Side-chain changes in a minibinder against a biotin attachment protein

The target is a biotin attachment protein from Alphaproteobacteria, or possibly one domain of it: MADSVPLVVPDGLWEEDDAEAVVSAWLYEEGDCVTEGRVICELMVEKVSFDIEAPASGILKIVAKKEVSVSRGDLLAQIEA

The starting design is a 76-residue minibinder: SNPIRQGRGYQIELEPRGELGVSIRPRELSREEIEEVFDIIAEYVAEEERRDAERIRRMVLRNMNRRSVRFFFRAR

Structure prediction before any mutation:
Amino acid sequence: MADSVPLVVPDGLWEEDDAEAVVSAWLYEEGDCVTEGRVICELMVEKVSFDIEAPASGILKIVAKKEVSVSRGDLLAQIEA
Amino acid sequence: SNPIRQGRGYQIELEPRGELGVSIRPRELSREEIEEVFDIIAEYVAEEERRDAERIRRMVLRNMNRRSVRFFFRAR
Repeated sequence: MADSVPLVVPDGLWEEDDAEAVVSAWLYEEGDCVTEGRVICELMVEKVSFDIEAPASGILKIVAKKEVSVSRGDLLAQIEA
Repeated sequence: SNPIRQGRGYQIELEPRGELGVSIRPRELSREEIEEVFDIIAEYVAEEERRDAERIRRMVLRNMNRRSVRFFFRAR
């Protein structure tokens, strides 16, 4: 049975409800195998880059492509175990 | 490759275009240590960056669970 673990934009990156982040980089490609805890994505919020770690090990399925604006709670990717 | 200042959980490098590249590893630091890093950063940043540095300090303090946070300032 395959499980899918979502990677979402973290809640705590900024205070203002209306602020958005931009996906500034994906460090792996669609379909790559990633390991829980490794940095796989960078988000930029108001000129600060934050490293985002894989929430699980598995196959990376990218949802929010590079340079897309995202709001807190938006889906960035799914990790298929 | 050679930071102009560094310590546990942070480094400050002078980038080729005259910007300061700052990297902080908040997970390795206490709140007080992060505050001290921002005091050090203030020694290097241009005066016009003061408001941004204060805003970024608050952002880093909200994200102390992050492995790495990076940002740039214009150098003094």

The site spans the target's strands and loops from V39 to E53, plus a loop around G12 to E15. It combines nonpolar residues (L13, V45, V48, F50) with acidic ones (E15, E42, E46, D51, E53). The binder meets it mainly with its second helix, its fourth strand and the loop between them. All structures and outcomes here are computed rather than measured, with each effect drawn from a comparison of predicted interfaces. Each trial changes the best design so far, called the template, and is judged against it.

Trial 1 makes R62E+F71Y, and the predicted effect is strongly negative. In the template, binder R62 hydrogen-bonds to the backbone of target W14 and rests against E15, while binder F71 lies on target V48. The model cannot place the variant reliably, so its contacts are unknown. A glutamate near target E15 may be repelled, but the loss cannot be assigned to either change alone.

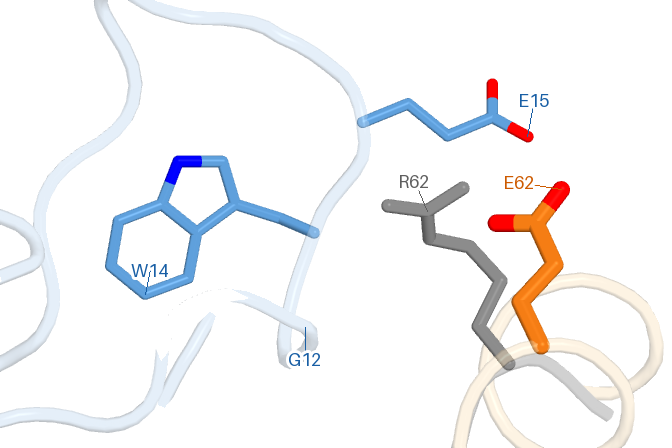
R62E, with the variant laid onto the template's pose, showing the old side chain in gray, the new one in orange and target G12, W14 and E15 in blue. Each close-up shows one of several predicted models, with close polar atoms joined by dashes; the text follows the consensus of the predictions, so the two can differ.

Trial 2, I56V+R67P, ranks higher. The smaller valine at binder position 56 still reaches target V48. In the binder's loop, R67 gives up a hydrogen bond to the backbone of target G37 and a salt bridge with E53, and the proline settles against target V39, D51 and E53. Binder R62 also gains a hydrogen bond to the backbone of target G12. Proline may steady the loop as it enters the strand, though neither change is tested alone. Both pass into the template.

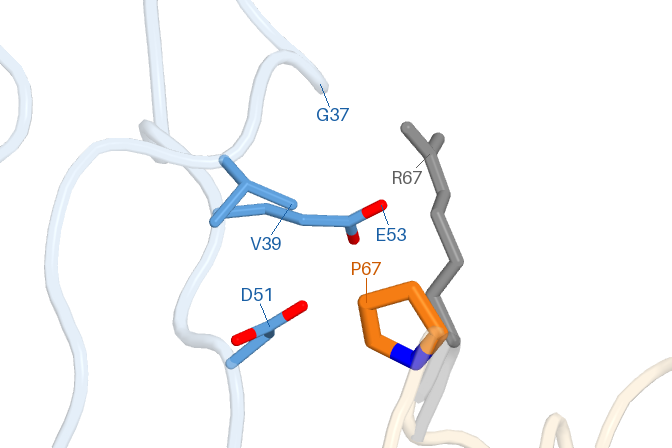
R67P beside target G37, V39, D51 and E53.

Trial 3 introduces N65H, which leaves the ranking about where it was. Neither side chain makes lasting contact with the target from this loop position. Binder N63 loses its hydrogen bond to the backbone of target L13 at no evident cost. The template keeps N65.

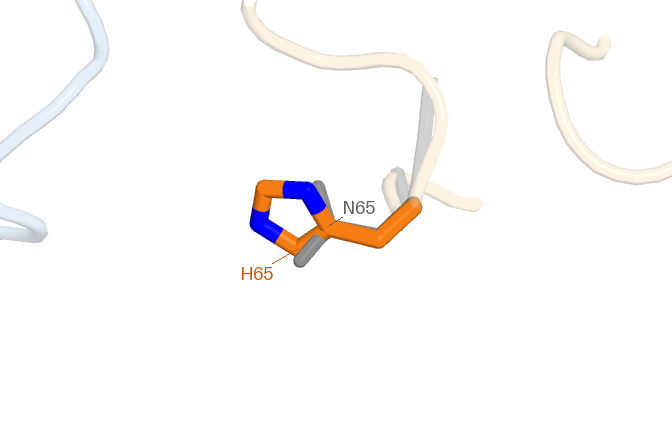
N65H, with no target residue near enough to be drawn.

With R62E+R66A in trial 4, predicted affinity falls. Binder position 62 loses its hydrogen bonds to the backbone of target G12 and W14 and now holds a negative charge near target E15. At binder position 66, arginine's contact with target P10 gives way to an alanine that only grazes target F50. Charge repulsion would fit both this result and trial 1, but each time R62E arrives with another change.

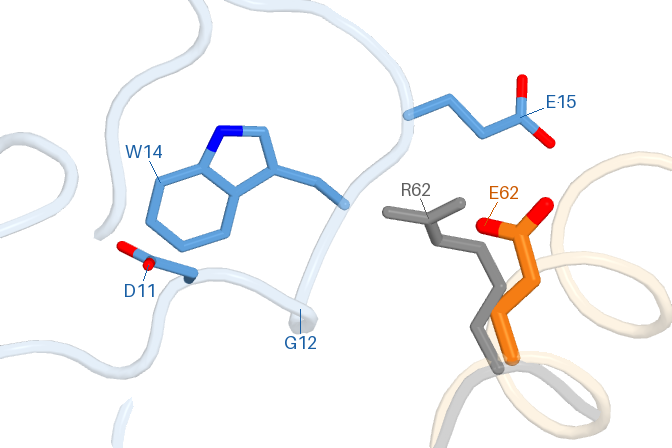
R62E beside target D11, G12, W14 and E15.

Trial 5 makes N63E, and the variant is less likely to bind, by the model. Like the asparagine, the glutamate hydrogen-bonds to the backbone of target G12 and L13 and sits against L13 and F50. Nearby, binder R62 trades its bond to the backbone of target W14 for a salt bridge with E15. These contacts do not clearly explain the drop. One possibility is that a negative charge is costly beside nonpolar residues on an already acidic surface.

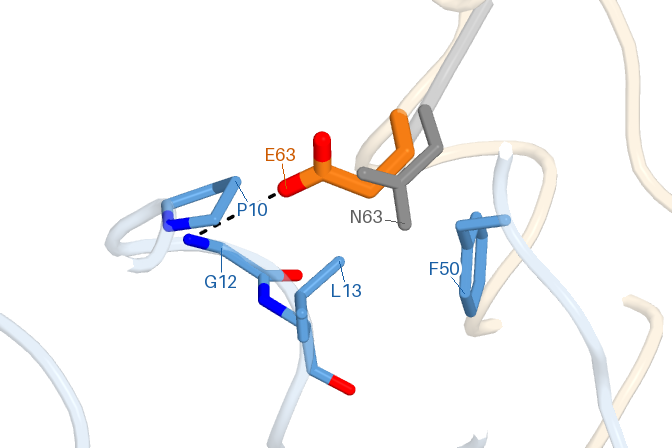
N63E among target P10, G12, L13 and F50.

In trial 6, N63L has an essentially neutral predicted effect. Leucine stays against target L13 and F50, but its side chain cannot hydrogen-bond to the target's backbone. Neighbouring contacts shift too: binder R66 reaches target F50 as binder M59 leaves it, and binder R58 loses its salt bridge with target E15. Nonpolar contact may make up for the lost polar bonds. N63 stays in the template.

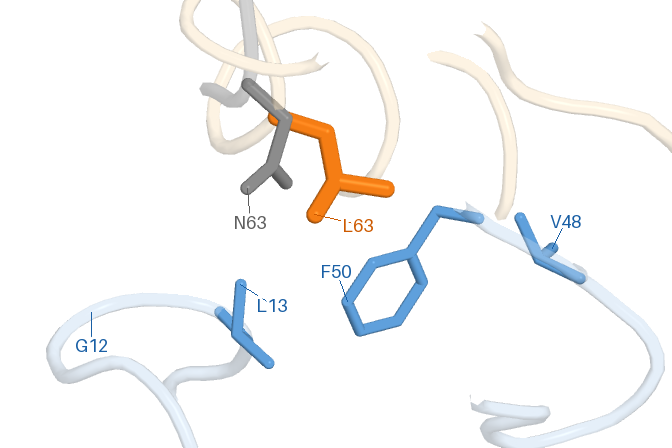
N63L among target G12, L13, V48 and F50.

Trial 7 brings F71M, and the design ranks lower. Where the phenylalanine lies against target V48, methionine only brushes K47 and V48. Binder R55 also loses its hydrogen bond to the backbone of target E46. A rigid, broad ring probably covers this nonpolar spot better than a flexible chain does.

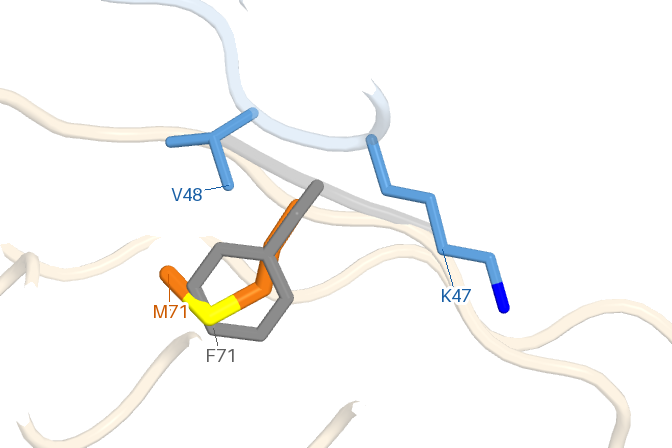
F71M next to target K47 and V48.

Trial 8 makes S68R, and predicted affinity rises. Binder position 68 already pairs backbone to backbone with target D51. Arginine preserves that pairing and adds salt bridges to target E42 and D51, while binder R70 gives up its own bridge to D51 and its packing against target S49. The gain likely comes from setting a long, positive side chain over these neighbouring acids. S68R joins the template.

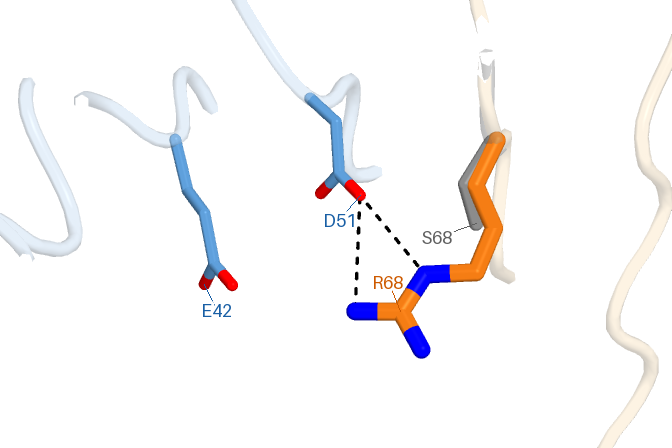
S68R next to target E42 and D51.

Trial 9, R55Y+N63Q, ranks far lower. Binder R55 forms a salt bridge with target E46 and a hydrogen bond to its backbone, and the tyrosine loses these and leans on target E15 instead. Glutamine at binder position 63 remains against target L13 and F50, but its hydrogen bonds to the target's backbone shift from G12 and L13 to D11 and G12. The lost charge pair and the longer amide could each contribute, and this trial alone cannot separate them.

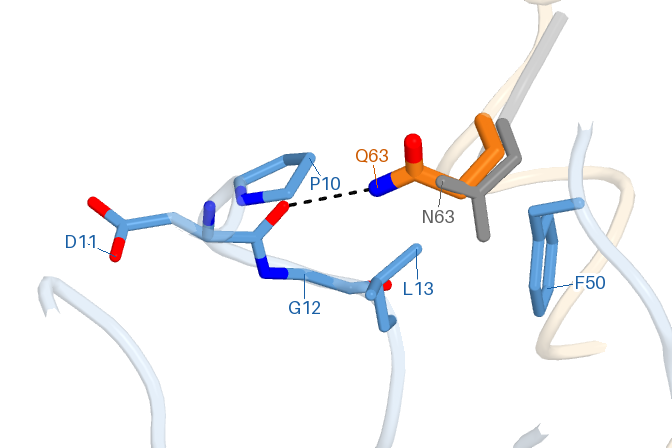
N63Q with target P10, D11, G12, L13 and F50.

For R55W, in trial 10, the predicted effect is negative. Tryptophan lies against target E46 and hydrogen-bonds to target E16, but it makes neither arginine's salt bridge with E46 nor its bond to that residue's backbone. The added bulk apparently does not repay the loss of those polar contacts.

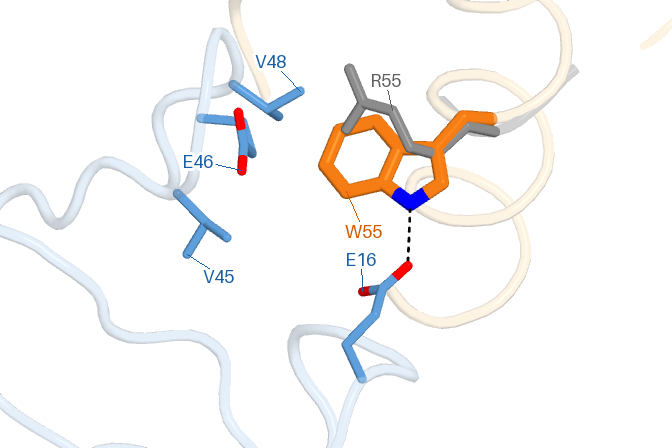
R55W with target E16, V45, E46 and V48.

Trial 11 makes R55Y alone, and predicted affinity falls. Tyrosine behaves like tryptophan here, touching target E46 and bonding to E16, which supports the inference that E46 is better served by a positive partner. The drop is smaller than in trial 9 on the same template, so N63Q seems to add a penalty, at least alongside R55Y.

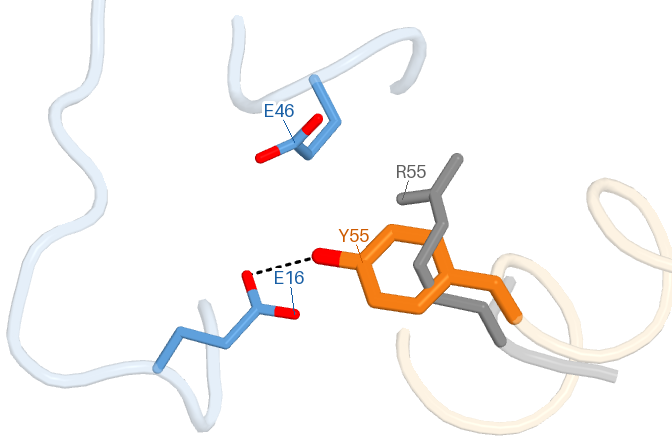
R55Y beside target E16 and E46.

In trial 12, R27L leaves the design much less likely to bind, by the model. Binder R27 reaches from a separate loop to form a salt bridge with target E53, whereas leucine finds no stable contact. No other contact changes, which suggests that this charge pair matters greatly despite lying outside the binder's main contact segment.

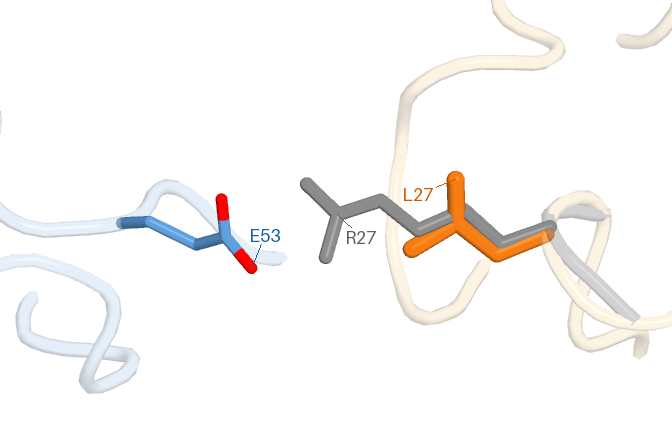
R27L shown with target E53.

Trial 13 combines N63T+R68K, with a large negative predicted effect. Threonine at binder position 63 touches target L13 and F50 without hydrogen-bonding to the target's backbone. Lysine at binder position 68 keeps the backbone pairing with target D51 but forms no salt bridge with E42 or D51, so positive charge alone does not reproduce arginine's contacts. Since N63L sheds the same hydrogen bonds harmlessly, the lysine or threonine's branched shape is a likelier cause, though neither change is isolated.

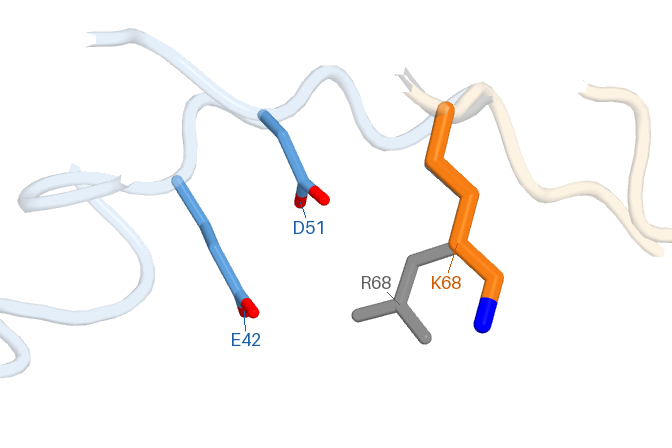
R68K next to target E42 and D51.

Trial 14 makes R27K+R70E and ranks lower. Lysine at binder position 27 retains the salt bridge with target E53. Glutamate at binder position 70 keeps the backbone pairing with target S49, but loses the further hydrogen bond to S49 and the salt bridge with target E42. The contacts point toward the charge reversal, although a cost from R27K cannot be excluded.

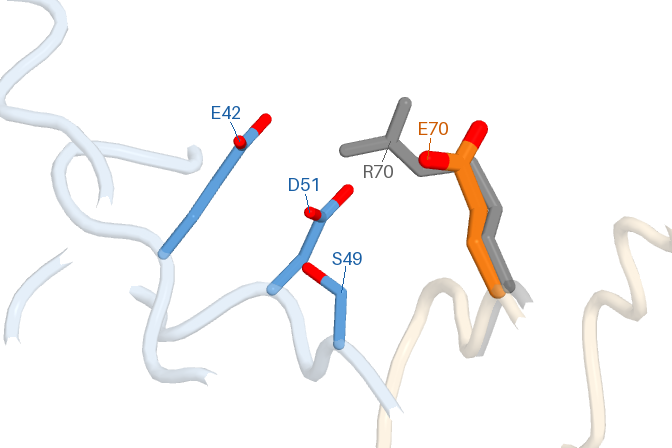
R70E beside target E42, S49 and D51.

With R27Y+P67K in trial 15, predicted affinity falls sharply. Tyrosine at binder position 27, like leucine, has no lasting hold on the target. The lysine at binder position 67 takes up a salt bridge with target E53, but proline's contact with target D51 disappears, as does the backbone pairing of binder R68 with D51. Reaching E53 from a new position seems insufficient to offset the loss of R27, the disturbed strand, or both.

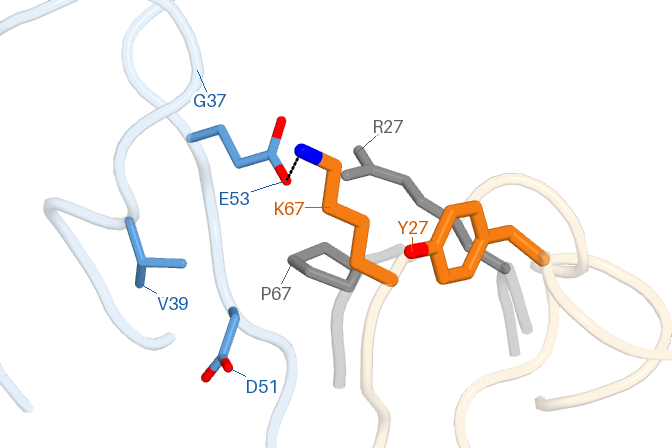
P67K and R27Y with target G37, V39, D51 and E53.

Trial 16, R62I, ranks about level with the template. Arginine's hydrogen bonds to the backbone of target G12 and W14 and its salt bridge with E15 are replaced by isoleucine resting on W14. Those polar contacts therefore look replaceable, and the earlier results with R62E more plausibly reflect the added negative charge or the accompanying changes. The template keeps R62.

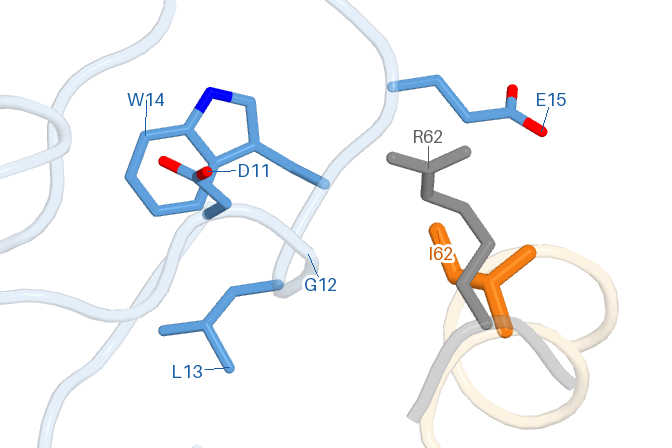
R62I along target D11, G12, L13, W14 and E15.

Trial 17 makes R66L, and the predicted effect is positive. The arginine touches target P10, whereas leucine lies against target F50, joining binder M59, N63 and V69 around that ring. Binder R70 also regains its salt bridge with target D51. Leucine probably fills out a nonpolar cluster that the alanine of trial 4 can hardly reach. R66L is carried forward.

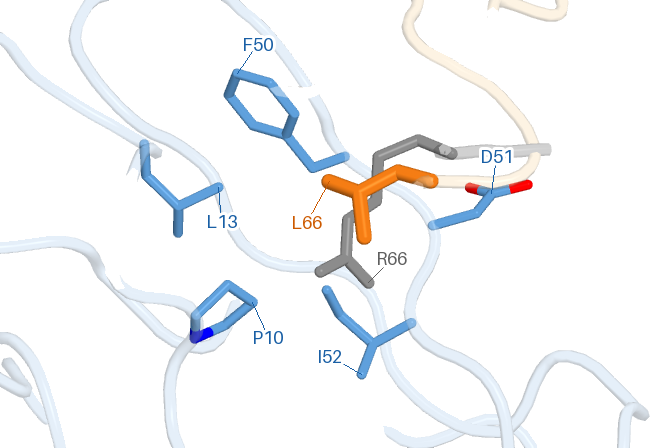
R66L among target P10, L13, F50, D51 and I52.

In trial 18, N2R makes binding less likely, by the model. Neither asparagine nor arginine at binder position 2 holds a steady contact with the target, so the contacts do not explain the result. The change is dropped.

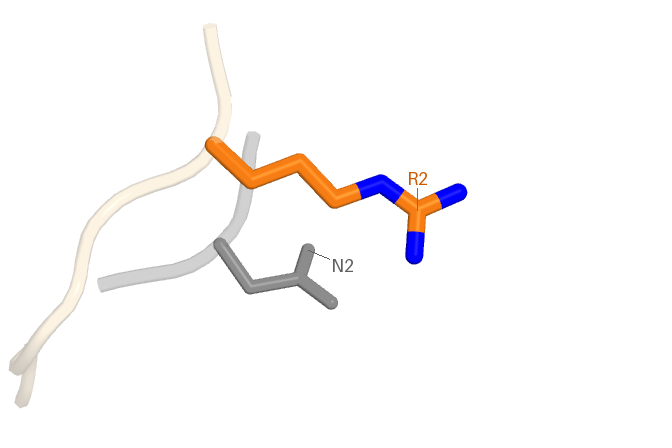
N2R, with no target residue close enough to be shown.

The best design overall carries I56V+R66L+R67P+S68R, ranks far higher than the start and has a confidently predicted interface: SNPIRQGRGYQIELEPRGELGVSIRPRELSREEIEEVFDIIAEYVAEEERRDAERVRRMVLRNMNLPRVRFFFRAR

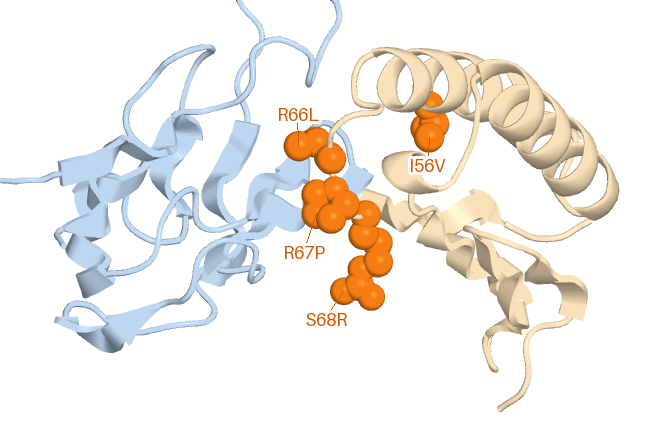
The whole final complex, with the target in pale blue, the binder in pale orange and the side chains that differ from the start as orange spheres.

Against this target, the predictions favor a binder that covers the nonpolar patch at V45, V48 and F50 and meets the surrounding acids with well-placed arginines. The charged positions with the clearest support are binder R27 facing target E53, binder R55 facing target E46, and binder R68 facing target D51. Binder R70 bridges target E42 and D51, though its replacement is tested only alongside another change. Binder positions 68 and 70 also pair through their backbones with the target's strand, and the preceding P67 may help hold that arrangement.

For the nonpolar patch, the predictions favor leucine at binder position 66 against target F50 and phenylalanine at 71 against target V48. Binder V56, M59 and V69 complete that cover, and binder R58 pairs with target E15, but their separate contributions are untested. There is some freedom at binder position 62, where arginine and isoleucine rank alike, and at 63, where asparagine and leucine do.

The predictions disfavor leucine in place of binder R27, aromatic residues in place of R55, methionine at 71 and glutamate at 63. Paired changes also argue, less firmly, against glutamate at binder positions 62 or 70, glutamine or threonine at 63, tyrosine at 27 and lysine at 67 or 68. Extra positive charge is not favored for its own sake, as N2R shows: it is expected to help where the side chain can reach a target acid while the strand pairing stays intact.